Side-chain swaps in a nanobody against LYR motif-containing protein 9

The target is LYR motif-containing protein 9 from Echeneis naucrates, or possibly one domain of it: MSPLAGAQLIHTPVQLYRYLLRCCKLLPTPAMQHHYRHAIRQGYRSHSDEDDPERIQMIIQRAITDADWILDKVRMTSI

The starting nanobody is: QVQLVESGGGLVQAGGSLRLSCAASGFDISLYRVYWYRQAPGKEREWVAAILSFLSVTEYADSVKGRFTISRDNAKNTVYLQMNSLKPEDTAVYYCYVDSDRGYWGQGTQVTVSA

Folding the sequences together gives this model.
């Protein structure tokens, strides 16, 4: 299950960044939100030199599924 | 052709350490979520650890937190599982799994921890 409406409308790195930050706000504690916000920034730094459109789309889709996985895991374990 | 090959298993005494490797060929492992699972005789396969693709975040089952560390070396296209403070209950066949369209499993590597 996608964590937020509009996940299938994400096609650019900027749209992905905004989506991931919205997903962070769903995390139950400020410490988790801070931790995963940092992880998002590191993900962008590590892919900053990616210029192949096909690879960029694969990275976007994998980032969306990463966010889904984290939110599902957190919901299963509660706060 | 896609291939995952686990290695590094063996026999070790309780309290010891092992490092498992999952070497990928035919695809870029850094683009995928990678899991370690294990299966003890007569038990169901259980999740142990995951490393996420974009977020570079690691997650662990409660039973291994603080003892096991998953990591990735993109230059070698390989994911590792460092296992410290091993216990007899860690004895199992360890598998890596890549979460792709079809899902790919490695062949497994045996870890045996003796008292």
């Amino acid at each position: 299950m996608s964590p937020l409406a509009g996940a299938q409308l994400i096609h650019t790195p900027v749209q992905l960044y905004r989506y991931l930050l919205r997903c962070c706000k769903l995390l139950p504690t400020p410490a988790m939100q801070h931790h995963y916000r940092h992880a998002i920034r590191q993900g962008y730094r590590s892919h900053s030199d990616e210029d192949d459109p096909e690879r960029i789309q694969m990275i976007i889709q994998r980032a969306i599924t990463d966010a889904d996985w984290i939110l599902d895991k957190v919901r299963m374990t509660s706060i | 052709q896609v291939q995952l090959v686990e290695s590094g298993g063996g026999l070790v005494q309780a309290g010891g350490s092992l490092r498992l490797s999952c070497a990928a060929s035919g695809f870029d492992i850094s683009l995928y979520r990678v899991y370690w699972y294990r299966q003890a005789p007569g038990k169901e396969r259980e999740w142990v650890a995951a490393i996420l693709s974009f977020l570079s975040v690691t997650e662990y089952a409660d039973s291994v937190k603080g003892r096991f560390t998953i990591s990735r070396d993109n230059a070698k296209n390989t994911v590792y599982l460092q296992m410290n403070s091993l216990k007899p209950e860690d004895t199992a066949v360890y598998y890596c799994y890549v979460d792709s369209d079809r899902g790919y499993w490695g062949q497994g590597t045996q870890v045996t921890v003796s008292a």

The site is a helical surface of the target. Binder F54 and L55, in CDR2, lie in a largely hydrophobic patch that includes target L20, A39, I40, G43, Y44, I59 and A63. Beside it, target D66 engages binder R33 and S53 and the CDR2 backbone. Target W69, I70 and K73 form one flank, and target R55, M58 and R62 form the other, facing CDR1.

Every structure here is a model, and every outcome is a prediction drawn from those models rather than a measurement. Numbering runs sequentially along each chain, without an antibody scheme. All swaps are in the binder, and each round is compared with the parent sequence, the best design up to that point.

1. After L55V and E59R, the modelled interface is plausibly less stable. In the parent, L55 rests on target A39 and I40, and E59 forms a salt bridge with target K73. The variant has no reliable pose. Valine may fill the patch poorly, or arginine may repel the lysine. Neither swap is kept.

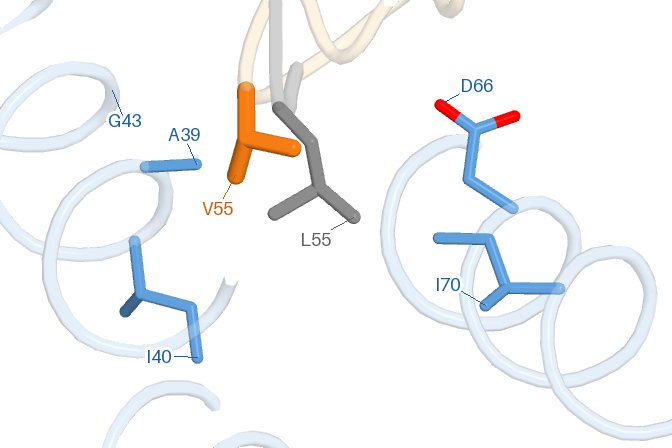
L55V near target A39, I40 and D66, with the old side chain gray, the new one orange and target residues blue. These views use one predicted model apiece and draw its polar contacts as dashes; a bond that most other predictions lack is treated as absent in the text.

2. My guess is that L52N strengthens predicted binding. Leucine touches target D66, W69 and I70, while asparagine touches only D66. Binder L55 gains target L20 and A67, and the L31 backbone gains a hydrogen bond to target R62, though the E59 salt bridge goes. A less bulky residue may let the loop settle deeper. This becomes the parent sequence.

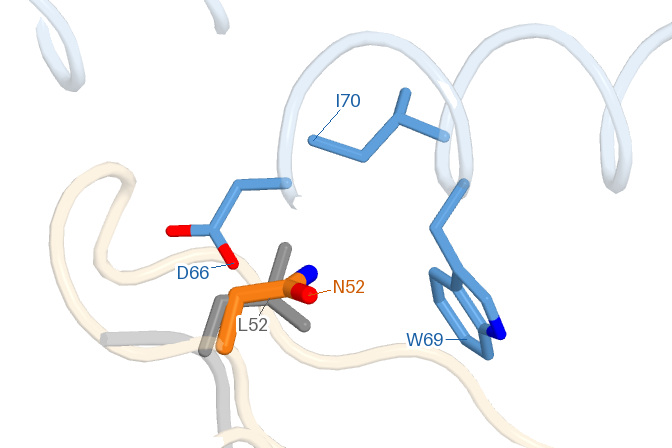
L52N beside target D66, W69 and I70.

3. All told, the N52G and S53A variant is predicted to bind about as well as the parent. Glycine only grazes target D66 and W69. Alanine loses the serine side chain's hydrogen bond to D66 but keeps the backbone one, which suggests the hydroxyl is dispensable here. The parent stays.

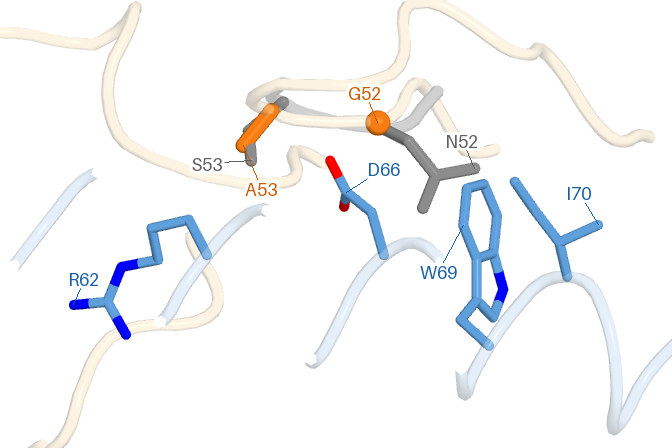
S53A and N52G with target R62, D66, W69 and I70.

4. With A50V and D99S, the modelled interface is plausibly as stable as before. Valine sits against target W69 just as alanine does, and serine gives up only a glancing contact with target R62. Little changes at the interface, and neither swap is carried forward.

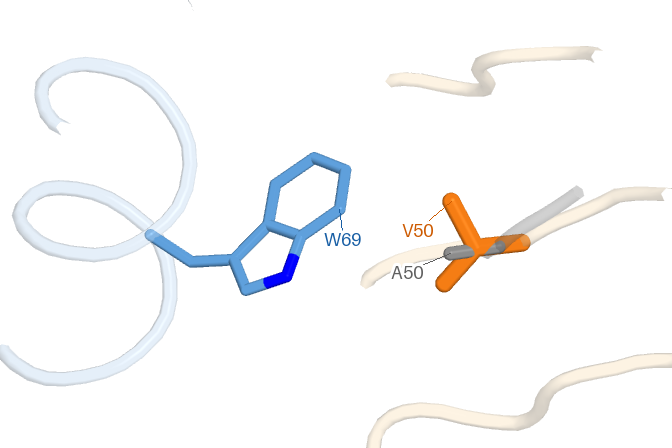
A50V against target W69.

5. I expect S53R to weaken binding greatly. Serine hydrogen bonds to target D66 through both backbone and side chain, and with arginine the model finds no convincing placement. A positive charge might seem a good partner for D66, but I suspect this position has room only for small residues, and target R62 is nearby. Serine stays.

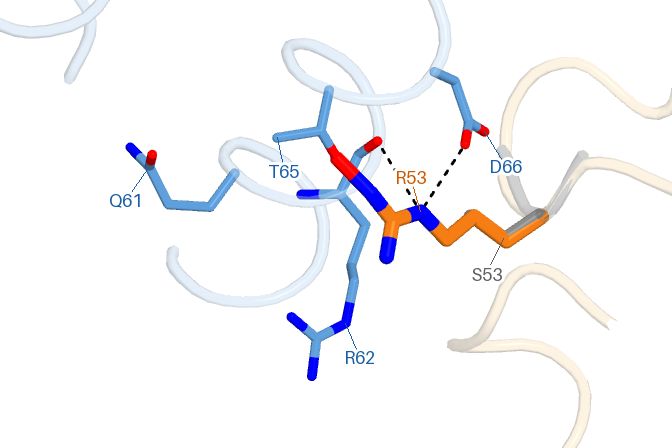
S53R among target Q61, R62, T65 and D66.

6. The N52G and R102D variant is predicted to bind much like the parent. Glycine again skims target D66 and W69, and position 102 makes no lasting contact with either charge. Binder D101 gains a salt bridge to target R62 as L31 loses its hydrogen bond there, perhaps an even trade. The parent is unchanged.

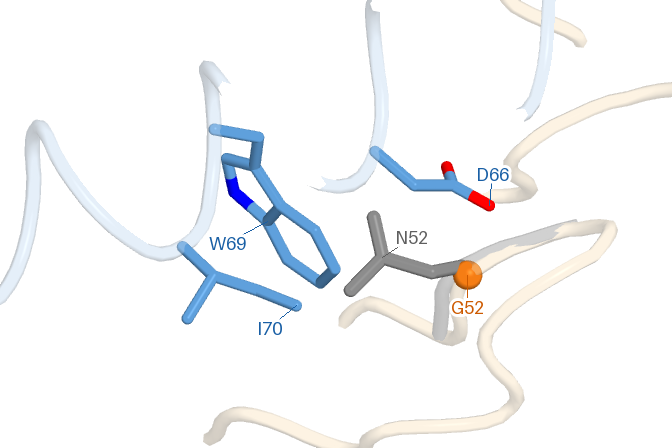
N52G beside target D66, W69 and I70.

7. After S53L and F54Y, the modelled interface is plausibly far less stable. The parent's F54 nestles among target L20, G43, Y44, I59 and A63, and the variant cannot be placed with confidence. Leucine may crowd position 53, or the tyrosine hydroxyl may not suit a hydrophobic pocket. Both are dropped.

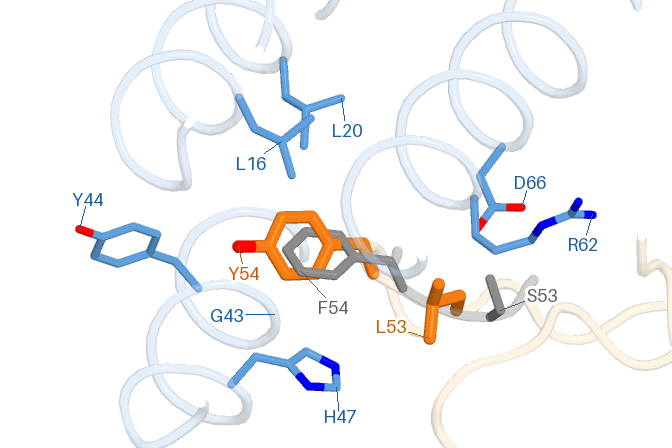
F54Y and S53L with target L20, G43, Y44, H47, R62 and D66.

8. My guess is that N52D with D99G sharply weakens predicted binding. No dependable pose remains. N52 lies against target D66, so aspartate would bring two negative charges together. That is my preferred explanation, although glycine at 99, replacing a residue that only brushes target R62, could also loosen CDR3. The parent stands.

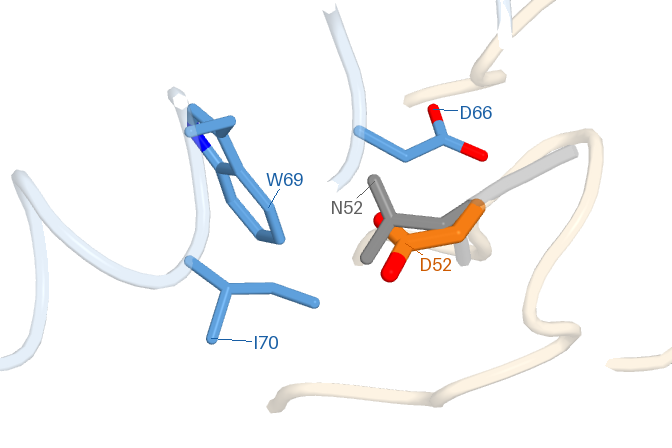
N52D beside target D66, W69 and I70.

9. All told, the N52Y and F54V variant is predicted to bind far more weakly. Its pose is uncertain, so I can only reason from the parent. Tyrosine adds a large ring next to target D66, while valine probably leaves much of the F54 pocket empty. Either could be responsible, and neither is kept.

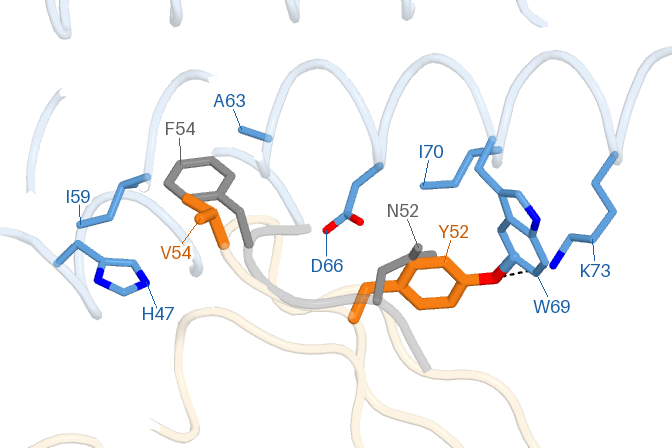
F54V and N52Y with target H47, I59, A63, D66, W69 and I70.

10. With F54R and L55F, the modelled interface is plausibly much less stable, and no pose is trustworthy. Arginine would put a charge into the hydrophobic pocket. Phenylalanine would have to fit where leucine already meets target L20, A39, I40, A67 and I70. The original pair stays.

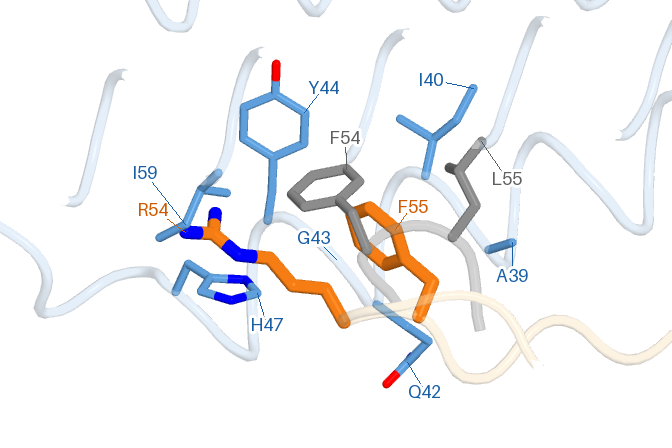
F54R and L55F, laid onto the earlier design's pose, near target A39, I40, G43, Y44, H47 and I59.

11. I expect L55P to weaken binding. Proline keeps target A39 and I40 and adds Y36, but loses L20, A67, I70 and the backbone hydrogen bond to D66. It has neither leucine's reach nor an amide hydrogen to donate, and both could matter. Leucine is retained.

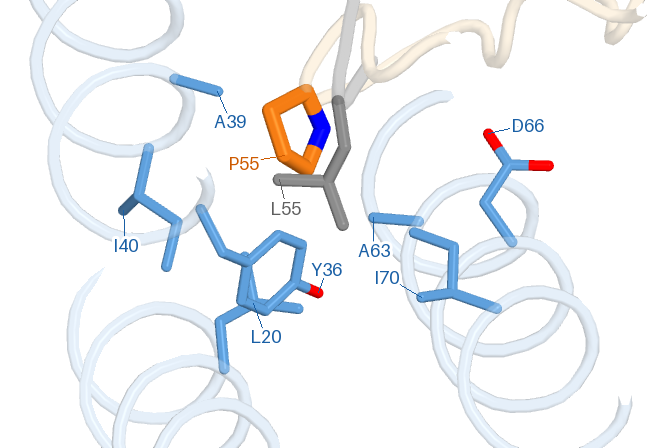
L55P among target L20, Y36, A39, I40, D66 and I70.

12. The N52Y and V57Y variant is predicted to bind much more weakly. In the parent, N52 touches target D66, and V57 touches target H35 and I70. With both rings present, the model settles on no clear arrangement. Crowding is likely, though I cannot assign it to one tyrosine. Both are discarded.

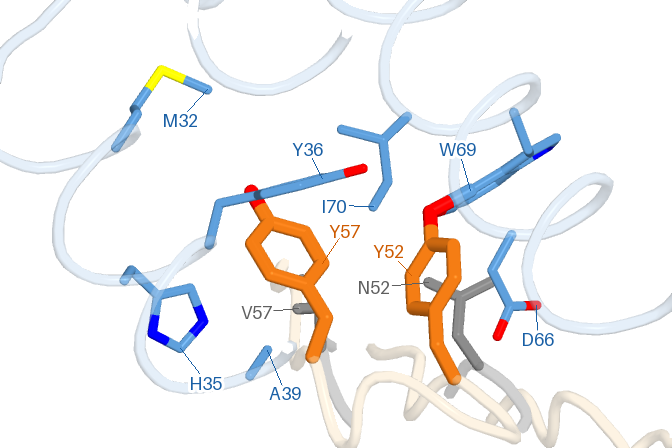
V57Y and N52Y with target H35, Y36, A39, D66, W69 and I70.

13. After Y32W and R33W, the modelled interface is plausibly far less stable, with no reliable pose. Y32 leans on target R62, while R33 pairs with target D66, hydrogen bonds to the T65 backbone and lies against W69. Losing the arginine's charge seems the likelier cost, but the swaps are not separated. The parent remains.

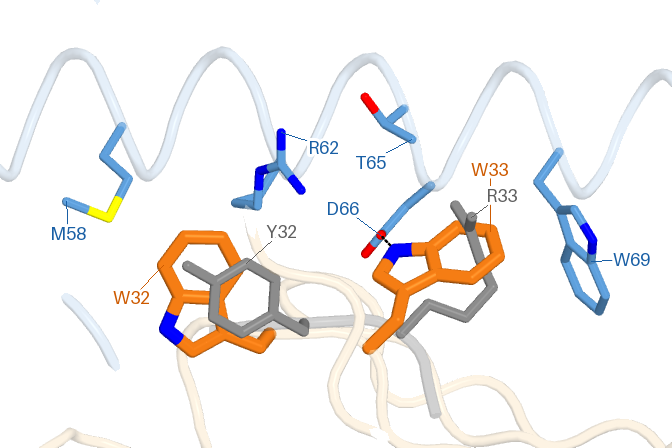
R33W and Y32W with target M58, R62, T65, D66 and W69.

14. My guess is that V57L with E59F strengthens predicted binding. Leucine keeps target H35 and trades I70 for Y36 and A39. Glutamate, already without its salt bridge, touches only target W69, whereas phenylalanine covers W69, I70 and K73. This flank appears to reward hydrophobic surface. Both swaps enter the parent sequence.

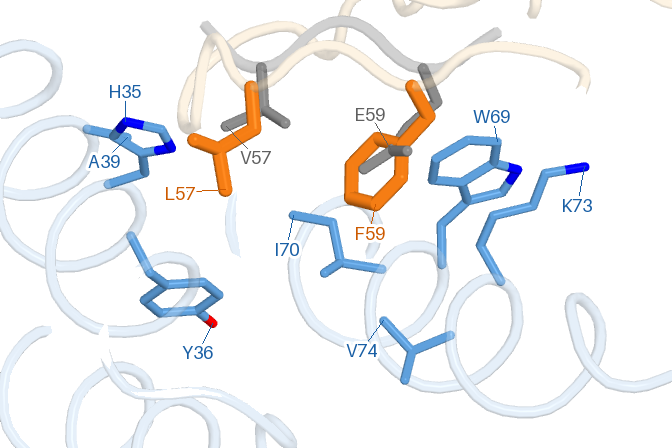
V57L and E59F with target H35, Y36, A39, W69, I70 and K73.

15. All told, the L31M and F59L variant is predicted to bind more weakly. Methionine reaches target M58 and I59 and makes a backbone hydrogen bond to R62, where leucine only grazes R55 and R62. However, binder positions 59 and 52 both lose target I70. I suspect that loss outweighs the gain. Neither swap is kept.

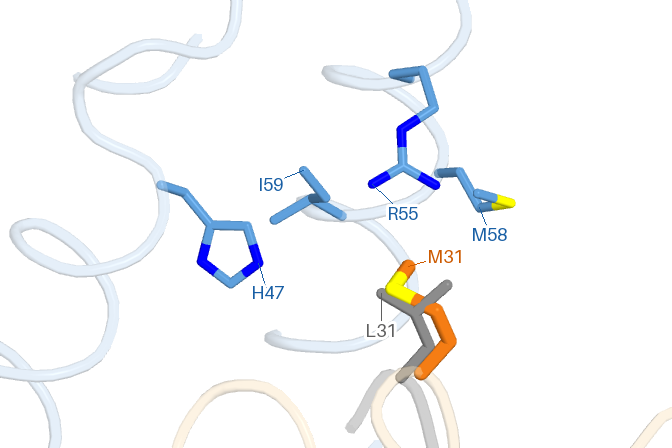
L31M near target H47, R55, M58 and I59.

16. With I51L and R102D, the modelled interface is plausibly more stable. Neither position touches the target consistently, before or after, so the contacts do not explain this. R102D also appears in the neutral round 6, but with a different partner and parent, so I cannot apportion the credit. Both are carried forward.

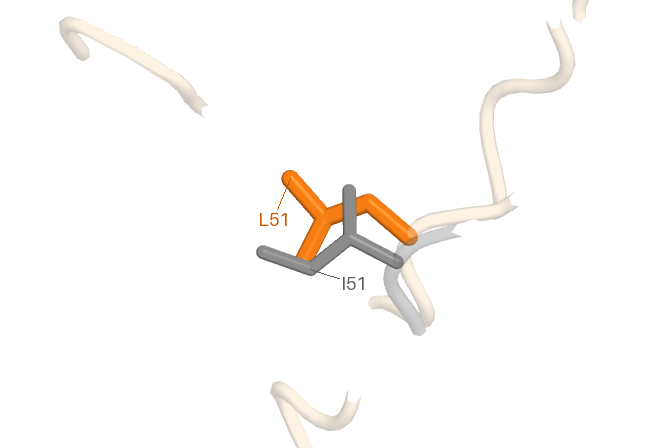
I51L, with no target residue close enough to be drawn.

17. I expect L57Y with F59L to weaken binding greatly. Tyrosine keeps target H35, Y36 and A39 and adds I70, while leucine at 59 loses I70. Both swaps have appeared in earlier losing pairs. A poorer fit on this flank is possible, but the contacts hardly explain so large a drop. The parent holds.

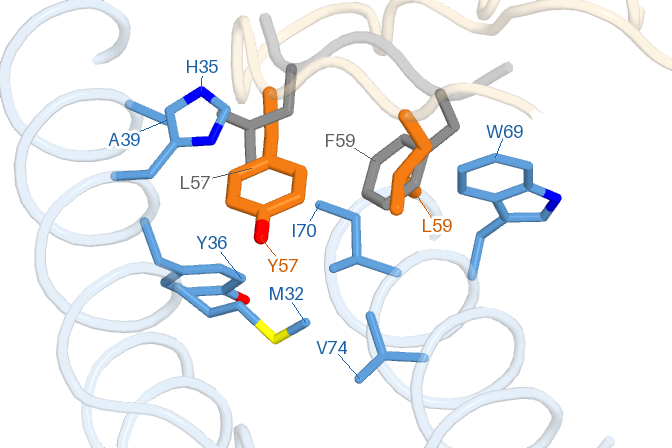
L57Y and F59L with target H35, Y36, A39, W69 and I70.

18. The Y32W and N52T variant is predicted to bind more strongly. Tryptophan stays on target R62, and threonine keeps target D66, W69 and I70. Binder L31 gains target I59, although R33, F54 and L55 each lose a hydrogen bond. A broader ring against the arginine, or a snugger fit at 52, may compensate. This becomes the parent, and tryptophan's acceptance here points toward R33W as the trouble in round 13.

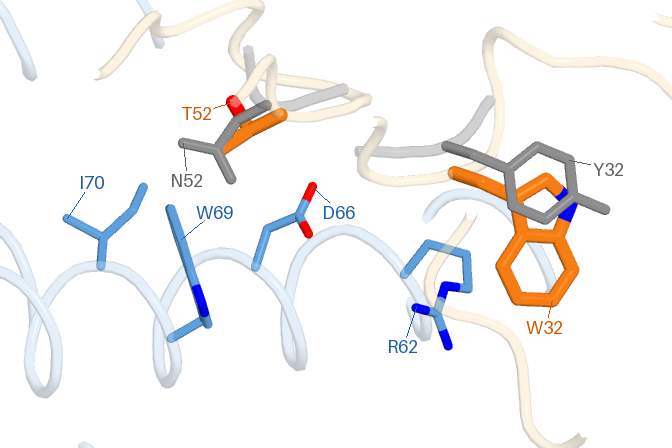
N52T and Y32W with target R62, D66, W69 and I70.

19. After D28Y and F59W, the modelled interface is plausibly far less stable. Tryptophan extends beyond target W69 and I70 to M32, K73 and V74. Tyrosine, though, reduces the salt bridge with target R55 to a faint touch, and binder L31 loses target I59. The missing charge pair may be the cost, or the larger ring may shift the binder. Neither is kept.

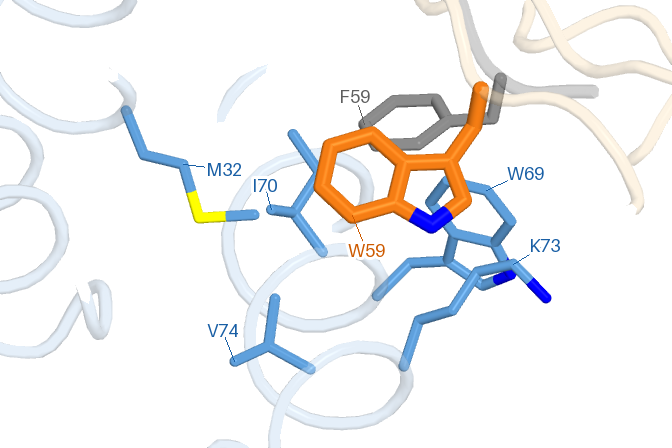
F59W with target M32, W69, I70, K73 and V74.

The best design comes from round 18 and carries Y32W, I51L, L52T, V57L, E59F and R102D. It is predicted to bind far better than the start, with a confidently modelled interface: QVQLVESGGGLVQAGGSLRLSCAASGFDISLWRVYWYRQAPGKEREWVAALTSFLSLTFYADSVKGRFTISRDNAKNTVYLQMNSLKPEDTAVYYCYVDSDDGYWGQGTQVTVSA

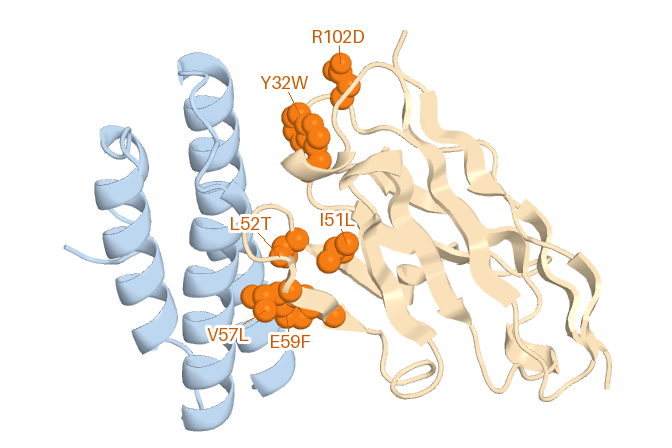
The final complex, with the target pale blue, the binder pale orange and side chains that differ from the start shown as orange spheres.

For this target, the predictions favor a hydrophobic CDR2 tip, with binder F54 in the pocket around target L20, G43, Y44, I59 and A63, and binder L55 over target A39 and I40. Every variant that changes either fares worse, although only L55P is tested alone. Next to target D66, they favor a small residue at binder 53 and a compact, uncharged one at 52. Along the flank, they favor binder L57 against target H35, Y36 and A39, and binder F59 against target W69 and I70, a tryptophan that binder Y35 and A50 also contact.

In CDR1, the favored designs keep binder R33 paired with target D66, binder D28 paired with target R55, and an aromatic at binder 32 against target R62. The predictions argue against bulk at binder 53 and proline at 55. Less directly, since the evidence comes from paired swaps, they disfavor aspartate or tyrosine at 52, tyrosine at 57, leucine at 59 and the loss of either CDR1 salt bridge. Extra contacts alone do not ensure better predicted binding.